Nanobody mutation trials against Dictyostelium abitram

A protein surface that mixes exposed hydrophobic side chains with acids and bases poses a double problem: a binder must cover the nonpolar groups without stranding charges away from water or a partner. The target here, the protein abitram from Dictyostelium discoideum, presented such a surface across several strands and their neighboring loops. All structures and binding outcomes below were computed, and none was measured at the bench.

Target sequence: MRTLIERYYSQYYFIDTTITDPNLTEDQYVNQHTNELAVIGVAPSHPVLQQEISKIEFKENAINNEVSGVRKTGGFKLQSNTILCVITCSNGKEYFLRSCIKGKLLEINKELINNPSLLKTNHATSGFLAIVEPMIKDKFMENPGLIKFEEYHKLRNIPIQKGPVFLKDNTNDED

Starting nanobody: EVQLVESGGGLVQPGGSLRLSCAASGFTFSEYWMYWVRQAPGKGLEWVSSISPRGGYTKYPDSVKGRFTISRDNAKNTLYLQMNSLRPEDTAVYYCAKGTDSFEFTYGSYDMDVRGQGTLVTVSS

Predicted starting complex, target first:
């Protein structure tokens, strides 16, 4: 039986092609909904998920883009490598999360500002980073650094789980 | 006007160490990504290191990783490069560079402003 994500989303991962160190897996997910909008977040392999997060700061342009009640043309335009936020960890390490795709920023997840732990405990759900309207909808794989779900799991040597998914167990033991 | 003044270069034997400094002025140093780049004789500019505005993120190419350490002192508007285990292939003029507001960093897009005269590092027996 397929999960809700498998039914309604095309799943991709963003790999920073400039990083050749196999231990630096600052990967992000890109889940494109059947309505063509993309949800961007942190992949389970990302090292920030093993860190104590002190704060998450979005770039000023990303914050100012989300204007309640009014949508105008010319929203914040993104390249795939555009930085959307910086995560500061308790030890002073920083991580930068990116748009992953070329497009227009529709929304950031402002709940991460007040509750950074959502990124770790709910990274694939309420801890998403942003929603982006892709510029290249019919040639989505032309975004650099983007690979498909099966290729990602092979690349990172992560087995693909078959059968029912027990979502409660995935969230209970993470801080 | 943006000014970047490199110092600390010199002649050193293989296996030796040097610490380079870059004095920055004419901009709010703490708001920008900073970089070290180098140019060996007859070659183009090669990226050597990156550091985030607050110093919490550093990055190196494989050629120098584990040997070189970038740091910054935002109170003194100064960028540093600690170079250990130097090799003859590290011989180059070293420049510091100021990043831009575009947030295009070391990922193959080099919006880096190189302005100084550089400091020469020669690694030779």
């Amino acid at each position: 039986m397929r999960t809700l994500i498998e039914r309604y989303y095309s799943q991709y991962y963003f790999i920073d092609t400039t990083i050749t160190d196999p231990n630096l897996t600052e990967d992000q997910y890109v889940n494109q909904h059947t309505n063509e909008l993309a949800v961007i977040g942190v992949a389970p392999s990302h090292p920030v998920l093993q860190q104590e997060i002190s704060k998450i700061e979005f770039k000023e342009n990303a914050i100012n883009n989300e204007v309640s009640g009014v949508r105008k043309t010319g929203g914040f335009k993104l390249q795939s490598n555009t930085i959307l936020c910086v995560i500061t960890c308790s030890n002073g390490k920083e991580y930068f999360l990116r748009s992953c795709i070329k497009g227009k920023l529709l929304e950031i997840n402002k709940e991460l500002i007040n509750n950074p732990s959502l990124l770790k405990t709910n990274h694939a759900t309420s801890g998403f980073l942003a929603i982006v309207e892709p510029m290249i909808k019919d040639k989505f794989m032309e975004n650099p650094g983007l690979i498909k779900f099966e290729e990602y799991h092979k690349l990172r040597n992560i087995p693909i789980q078959k059968g029912p998914v027990f979502l409660k167990d995935n969230t209970n033991d993470e801080d | 006007e943006v000014q970047l003044v490199e110092s600390g270069g010199g002649l050193v034997q293989p296996g030796g160490s040097l610490r380079l400094s870059c004095a920055a002025s004419g901009f709010t140093f703490s708001e920008y990504w900073m970089y070290w780049v180098r140019q060996a004789p007859g070659k183009g500019l090669e990226w050597v290191s990156s550091i985030s505005p607050r110093g919490g993120y550093t990055k190196y190419p494989d050629s120098v990783k584990g040997r070189f350490t970038i740091s910054r002192d935002n109170a003194k508007n100064t960028l540093y490069l600690q170079m250990n285990s130097l090799r003859p292939e590290d011989t180059a003029v070293y420049y510091c560079a100021k990043g831009t507001d575009s947030f295009e960093f070391t990922y193959g897009s080099y919006d880096m402003d190189v302005r100084g005269q550089g400091t020469l590092v020669t690694v030779s027996s």

Residues were numbered sequentially along each chain, with no antibody numbering scheme. The starting design, which served as the first running best, could not be placed reliably on the target.

Trial 1. S50Y, binder against the target: no predicted change from the running best. A large aromatic side chain replaced a small hydroxyl-bearing one in CDR2, but the binder's position stayed uncertain and there were no contacts to compare. The starting design was kept.

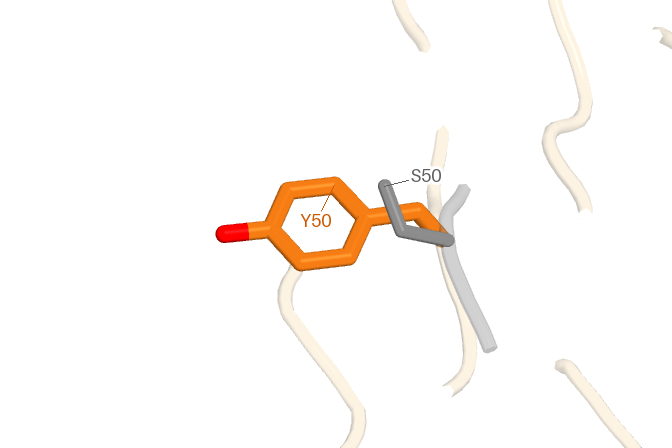
S50Y is shown with the old side chain in gray and the new one in orange; target residues, blue in close-ups, are too distant to appear here. These views use one predicted model apiece and draw its polar contacts as dashes; the description keeps to bonds found in a majority of the models.

Trial 2. The binder with S50E, F105T and T106Y was predicted to be as poor a hit as the running best. Adding an acid to CDR2 and moving an aromatic ring one step along CDR3 produced no dependable binding mode, and the mutations were dropped.

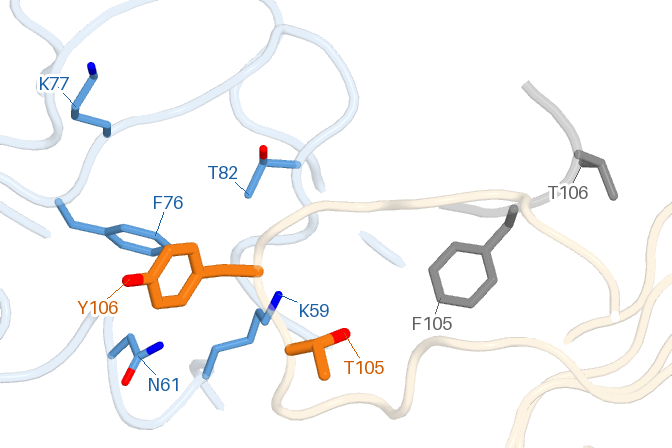
T106Y and F105T with target K59, N61, F76, K77 and T82, the old binder overlaid on the new pose.

Trial 3. Should the binder carry S50E, F103Y and F105Y, its affinity was expected to hold at the same poor level. The CDR2 acid came this time with hydroxyls on two CDR3 rings. The complex remained unresolved, so the starting design stood.

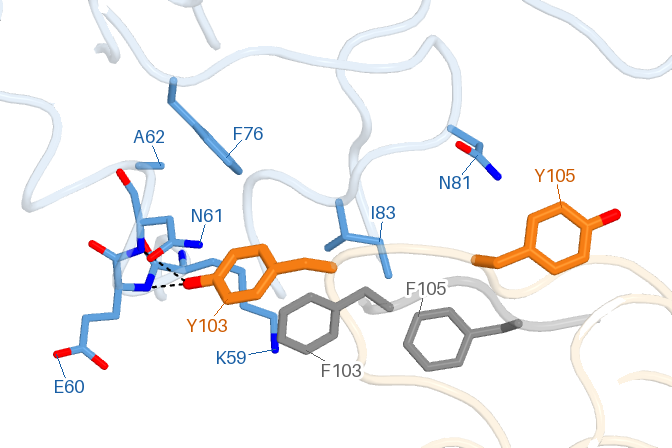
F103Y and F105Y with target residues including K59, N61, F76 and I83.

Trial 4. With S50E and K59R, the binder was predicted to bind more strongly. A defined pose appeared, in which CDR2 R59 formed a salt bridge with target D16, hydrogen-bonded to target T18 and lay against target I19. Binder E50 had no consistent partner. Arginine's broad, charged tip plausibly suited this acidic and polar stretch, although K59R was not tested alone. Both mutations were carried forward.

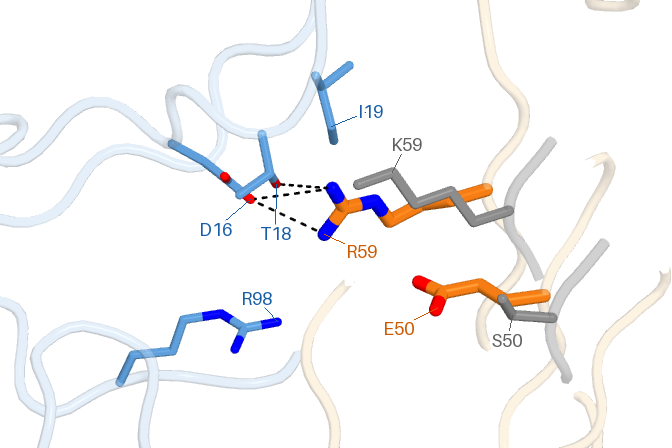
K59R and S50E with target D16, T18, I19 and R98.

Trial 5. G55S and R59K, binder against the target: a large predicted regression from the running best. In CDR2, G55 had only grazed target E94, while R59 had engaged target D16, T18 and I19. The mutant had no reliable pose. Losing either glycine's backbone freedom or arginine's hydrogen bonding could have been responsible, and neither mutation was kept.

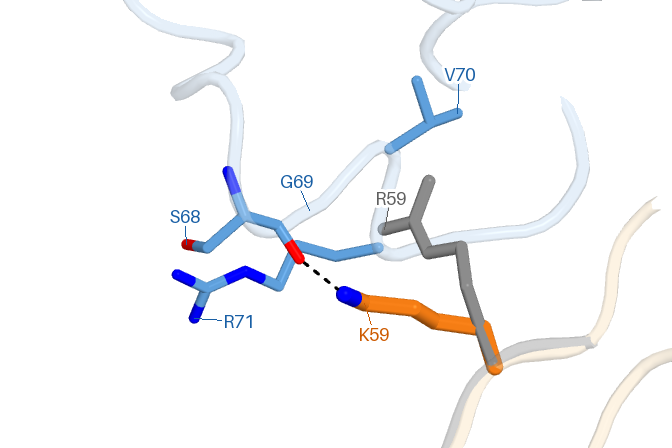
R59K with target S68, G69, V70 and R71, the old binder overlaid on the new pose.

Trial 6. The binder with S52N, R54H, R59Q, E104Y and T106N was modelled as a far weaker hit than the running best. Binder S52 had hydrogen-bonded to target E94 and rested on target F96, and binder R54 and R59 had paired with target E57 and D16, respectively. The two CDR3 residues had made only glancing contacts. The pose became uncertain, perhaps because both CDR2 charges were removed together, and the set was discarded.

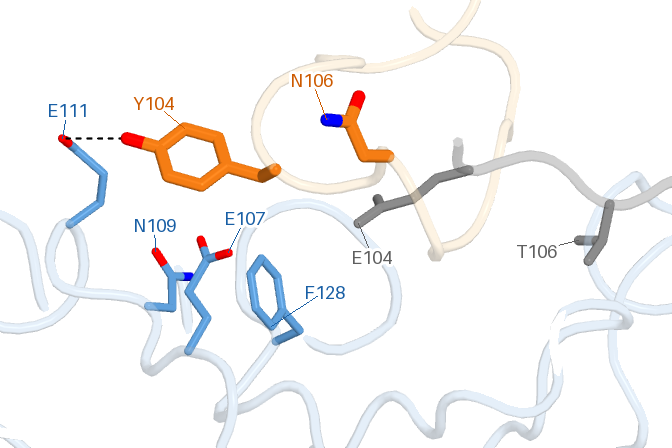
E104Y and T106N with target E107, N109, E111 and F128, the old binder overlaid on the new pose.

Trial 7. Should the binder carry R59K, F103L and F105Y, its affinity was expected to fall sharply. In CDR3, F103 had leaned on target K59 and V86, and F105 on target I83. Shrinking one and making the other more polar, while also removing the arginine at target D16, may have left too little to hold the binder. No trustworthy pose remained, and the running best stood.

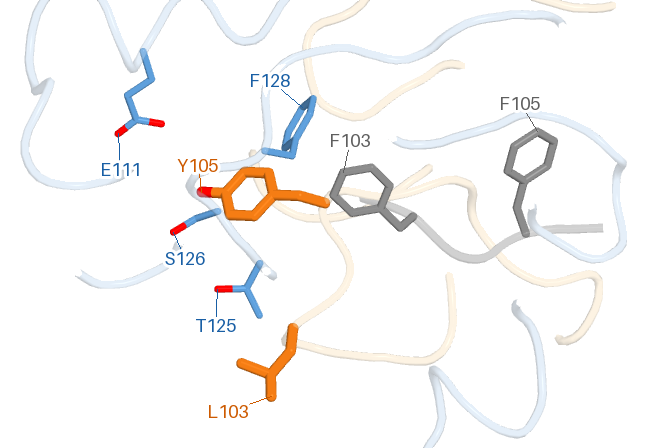
F105Y and F103L with target E111, T125, S126 and F128, the old binder overlaid on the new pose.

Trial 8. With R59K, F105S and T106D, the binder was predicted to bind far less strongly. It gave up the CDR2 arginine and the ring covering target I83, and gained an acid where threonine had brushed target N81. It could no longer be placed with confidence, possibly because nothing made up for the lost packing. The variant was rejected.

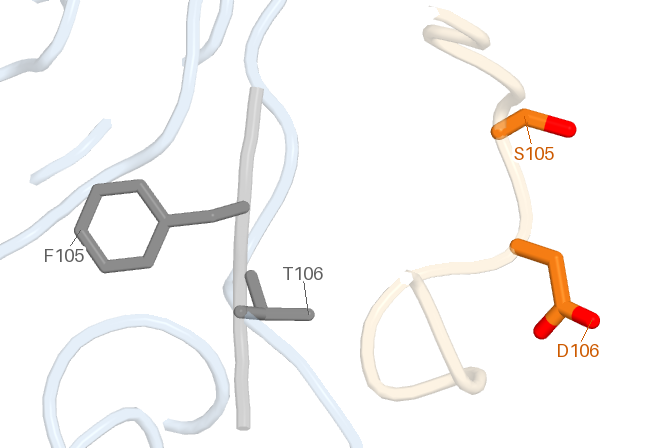
F105S and T106D, the old binder overlaid on the new pose, with no target residue near enough to draw.

Trial 9. E31K, R59K, F103W, F105S and T106D, binder against the target: a predicted improvement on the running best. Where binder F103 had met target K59 and V86, W103 also reached target F58, I83 and C85. Binder K59 retained the salt bridge to target D16 and the packing on target I19, while binder S105 and D106 only skimmed the surface. This variant differed from trial 8 by just E31K and F103W. Since CDR1 position 31 made no lasting contact, the larger indole was the likelier cause, though a charge effect could not be excluded. All five mutations were carried forward.

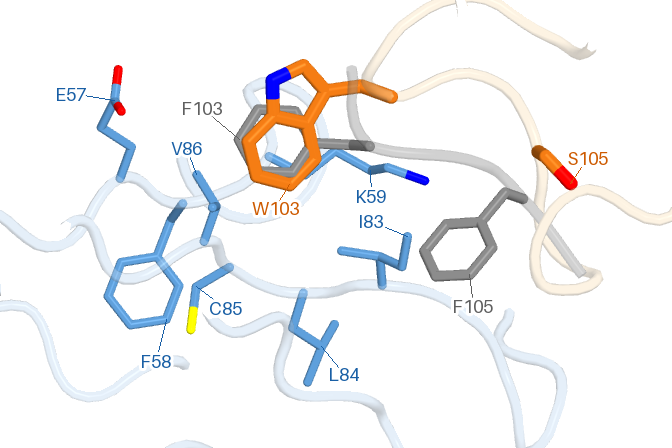
F103W and F105S with target residues including F58, K59, I83, C85 and V86.

Trial 10. The binder with G56R, S105L, D106T and Y107N was modelled as a far weaker hit than the running best. CDR2 G56 had hydrogen-bonded through its backbone to target E94, including a main-chain pairing, whereas the three CDR3 residues had been marginal. The mutant lacked a settled pose. An arginine may have obstructed that close backbone approach, but its effect was not isolated. Nothing was kept.

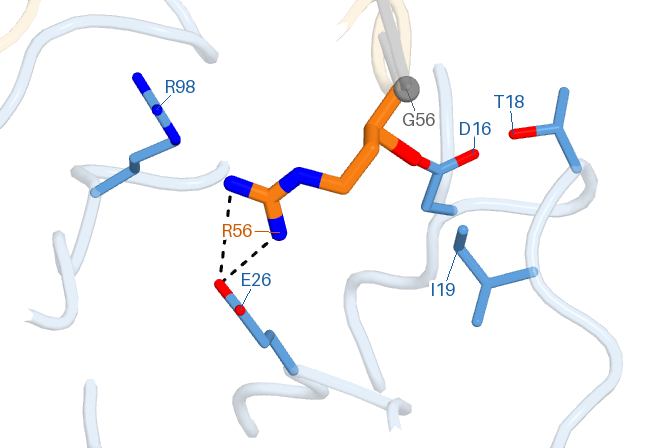
G56R with target D16, T18, I19, E26 and R98, the old binder overlaid on the new pose.

Trial 11. Should the binder carry R54D, G56Q, Y57V and Y107N, its affinity was expected to fall steeply. Binder R54 had formed salt bridges with target E57 and E94, so aspartate there probably met repulsion. Binder Y57 had hydrogen-bonded to target E26 and covered target E94 and F96, a role for which valine lacked both hydroxyl and reach. With binder G56 also replaced, no credible pose survived, and the set was dropped.

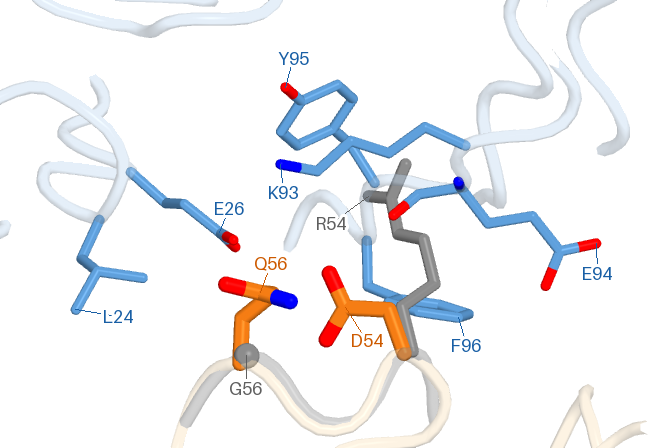
R54D and G56Q with target residues including E26, K93, E94 and F96, the old binder overlaid on the new pose.

Trial 12. With T100D, D101S, S102F and Y110A, the binder was predicted to bind more strongly. None of these CDR3 positions had held a steady contact, and afterward only F102 did, settling on target V86 and F96. Covering that hydrophobic pair was a plausible source of the gain. However, the pose also shifted, bringing binder K65 against target D21 and binder Y107 against target R98. All four mutations were carried forward.

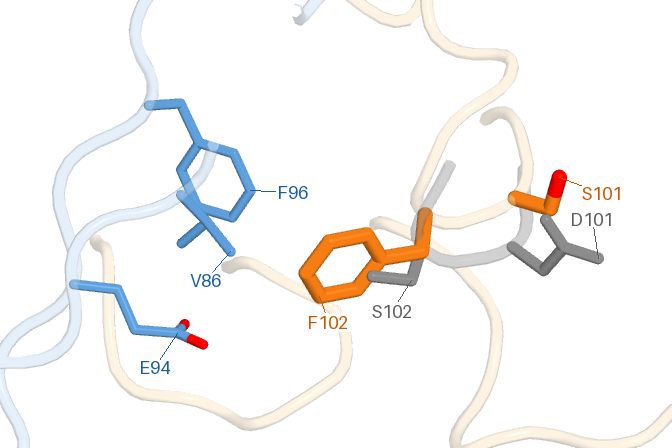
S102F and D101S with target V86, E94 and F96.

Trial 13. D100S, S101D and D106T, binder against the target: a slight predicted improvement on the running best. Binder positions 100 and 101 still had no stable partner. Binder T106 packed against target N81, which the aspartate had only brushed, so threonine's methyl group may have offered a slightly better fit. The three mutations were kept.

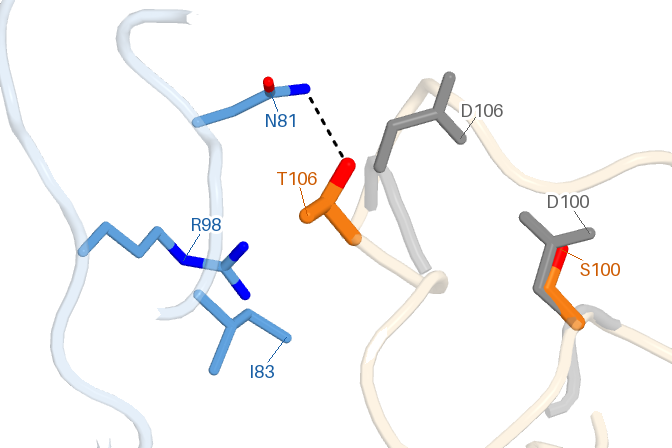
D106T and D100S with target N81, I83 and R98, the old binder overlaid on the new pose.

Trial 14. The binder with W33L and S105E was modelled as a far weaker hit than the running best. CDR1 L33 still met target F96, as tryptophan had, and binder position 105 stayed peripheral, but the pose moved. Binder W103 lost its packing on target F58 and I83, and binder Y57 traded packing on target E26 for Y95. Target R98 gained a salt bridge with binder E50 but came close to the like charge of binder K59. The smaller leucine may have let the binder slip, although the new glutamate could have contributed. Both were rejected.

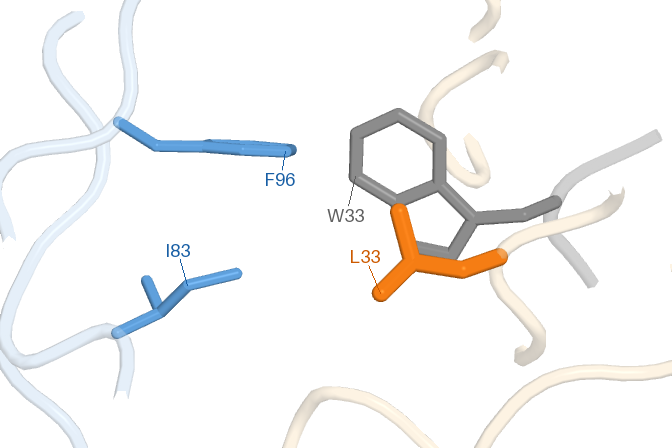
W33L with target I83 and F96.

Trial 15. Should the binder carry S105D and Y107W, its affinity was expected to rise. Binder S105 had grazed target I83 and R98, whereas D105 hydrogen-bonded to target T82. Binder W107 lost tyrosine's faint contacts with target D16 and T18, and the salt bridge from binder E104 to target K59 disappeared. The new hydrogen bond may have helped, but the contacts did not fully explain the gain. Both mutations were carried forward.

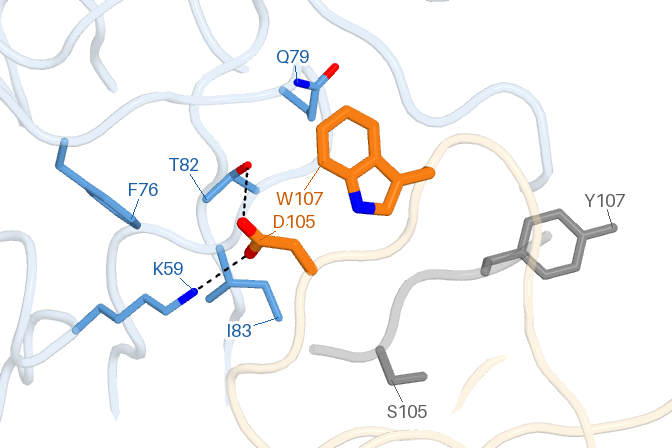
Y107W and S105D with target K59, F76, Q79, T82 and I83, the old binder overlaid on the new pose.

Trial 16. With S100T and D105Y, the binder was predicted to bind far less strongly. Binder position 100 remained out of steady contact, and Y105 exchanged the hydrogen bond to target T82 for packing on target I83 and R98. Binder E104 and T106 picked up contacts with target K59 and N81. In CDR2, however, R54 stopped packing on target E94, and Y57 lost its hold on target E26 while gaining a backbone hydrogen bond to E94. The disturbance in CDR2 may have outweighed the gains, and the running best stood.

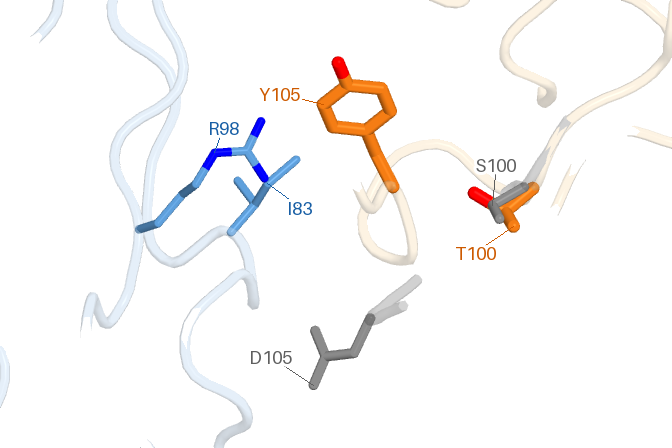
D105Y and S100T with target I83 and R98, the old binder overlaid on the new pose.

Trial 17. W33M, G55Y, G56Y, W103M and W107Q, binder against the target: a large predicted regression from the running best. Flexible methionines replaced the indoles on target F96 and on the patch around target F58 and I83, while bulky rings replaced both CDR2 glycines beside target E94. The binding mode became indeterminate. Lost packing and crowding were both plausible causes, and the set was discarded.

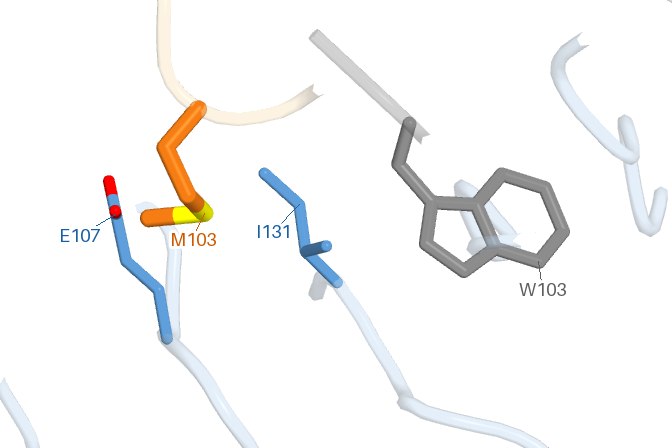
W103M with target E107 and I131, the old binder overlaid on the new pose.

Trial 18. The binder with K59R, K65Y, S100T, D105H and W107Y was modelled as a slightly stronger hit than the running best. Binder H105 gave up aspartate's bond to target T82 for hydrogen bonds to target R98, including one through the backbone, and binder Y107 lay against the same arginine. Binder E104 paired with target K59 again, and binder T106 packed on target N81. Binder R59 only brushed target I19, losing lysine's links to target D16 and T18, while framework Y65 and CDR3 T100 had no steady partner. Gains around target R98 may have narrowly exceeded the losses. All five mutations were kept.

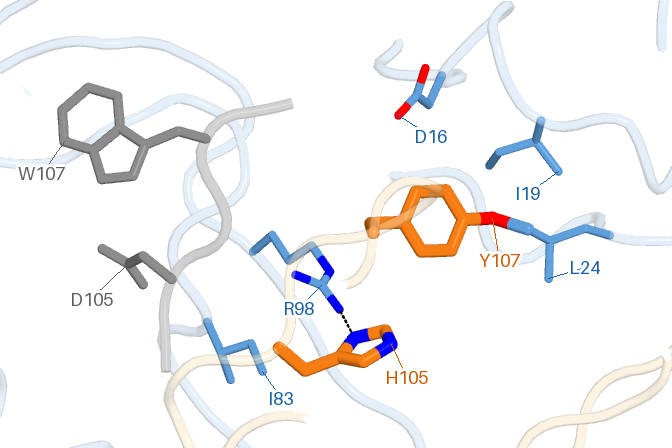
W107Y and D105H with target D16, I19, L24, I83 and R98, the old binder overlaid on the new pose.

The trial 18 design was the overall best, with a confidently modelled interface and far better predicted binding than the start. Its net mutations were E31K, S50E, K59R, K65Y, S102F, F103W, F105H and Y110A.

Final sequence: EVQLVESGGGLVQPGGSLRLSCAASGFTFSKYWMYWVRQAPGKGLEWVSEISPRGGYTRYPDSVYGRFTISRDNAKNTLYLQMNSLRPEDTAVYYCAKGTDFWEHTYGSADMDVRGQGTLVTVSS

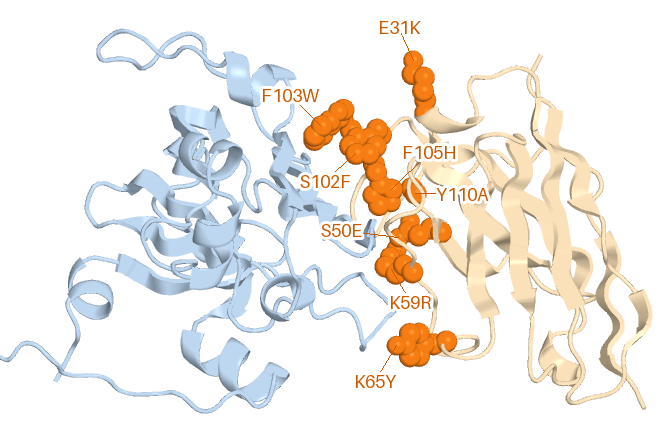
The whole final complex, with the target in pale blue, the binder in pale orange and side chains that differ from the start as orange spheres.

The predictions favored a binder that covered the target's exposed strands with large aromatic side chains: W103 on target F58, K59, I83 and C85, F102 on target V86 and F96, and W33 on target F96. Beside that core, they favored a CDR2 matched to the target's acids. There S52 hydrogen-bonded to target E94, R54 paired with target E57 and E94, G56 brought its backbone against that of target E94, and Y57 offered both ring and hydroxyl to target E26.

At the rim, the favored design used polar groups: binder E104 at target K59, T106 at target N81, and H105 and Y107 at target R98. The evidence here was softer, since the mutations came in groups and some gains were slight. Binder position 59 accepted lysine or arginine depending on the other residues, and its salt bridge to target D16 was absent at the end. Two like-charge approaches also remained, binder R54 near target K55 and binder D62 near target D21.

The predictions disfavored combinations that put aliphatic residues at binder positions 33 or 103, added side chains at G55 or G56, removed the positive charge at R54, shrank Y57, or placed tyrosine at 105. None of these was tested alone, so each was a reason for caution and not an established cause.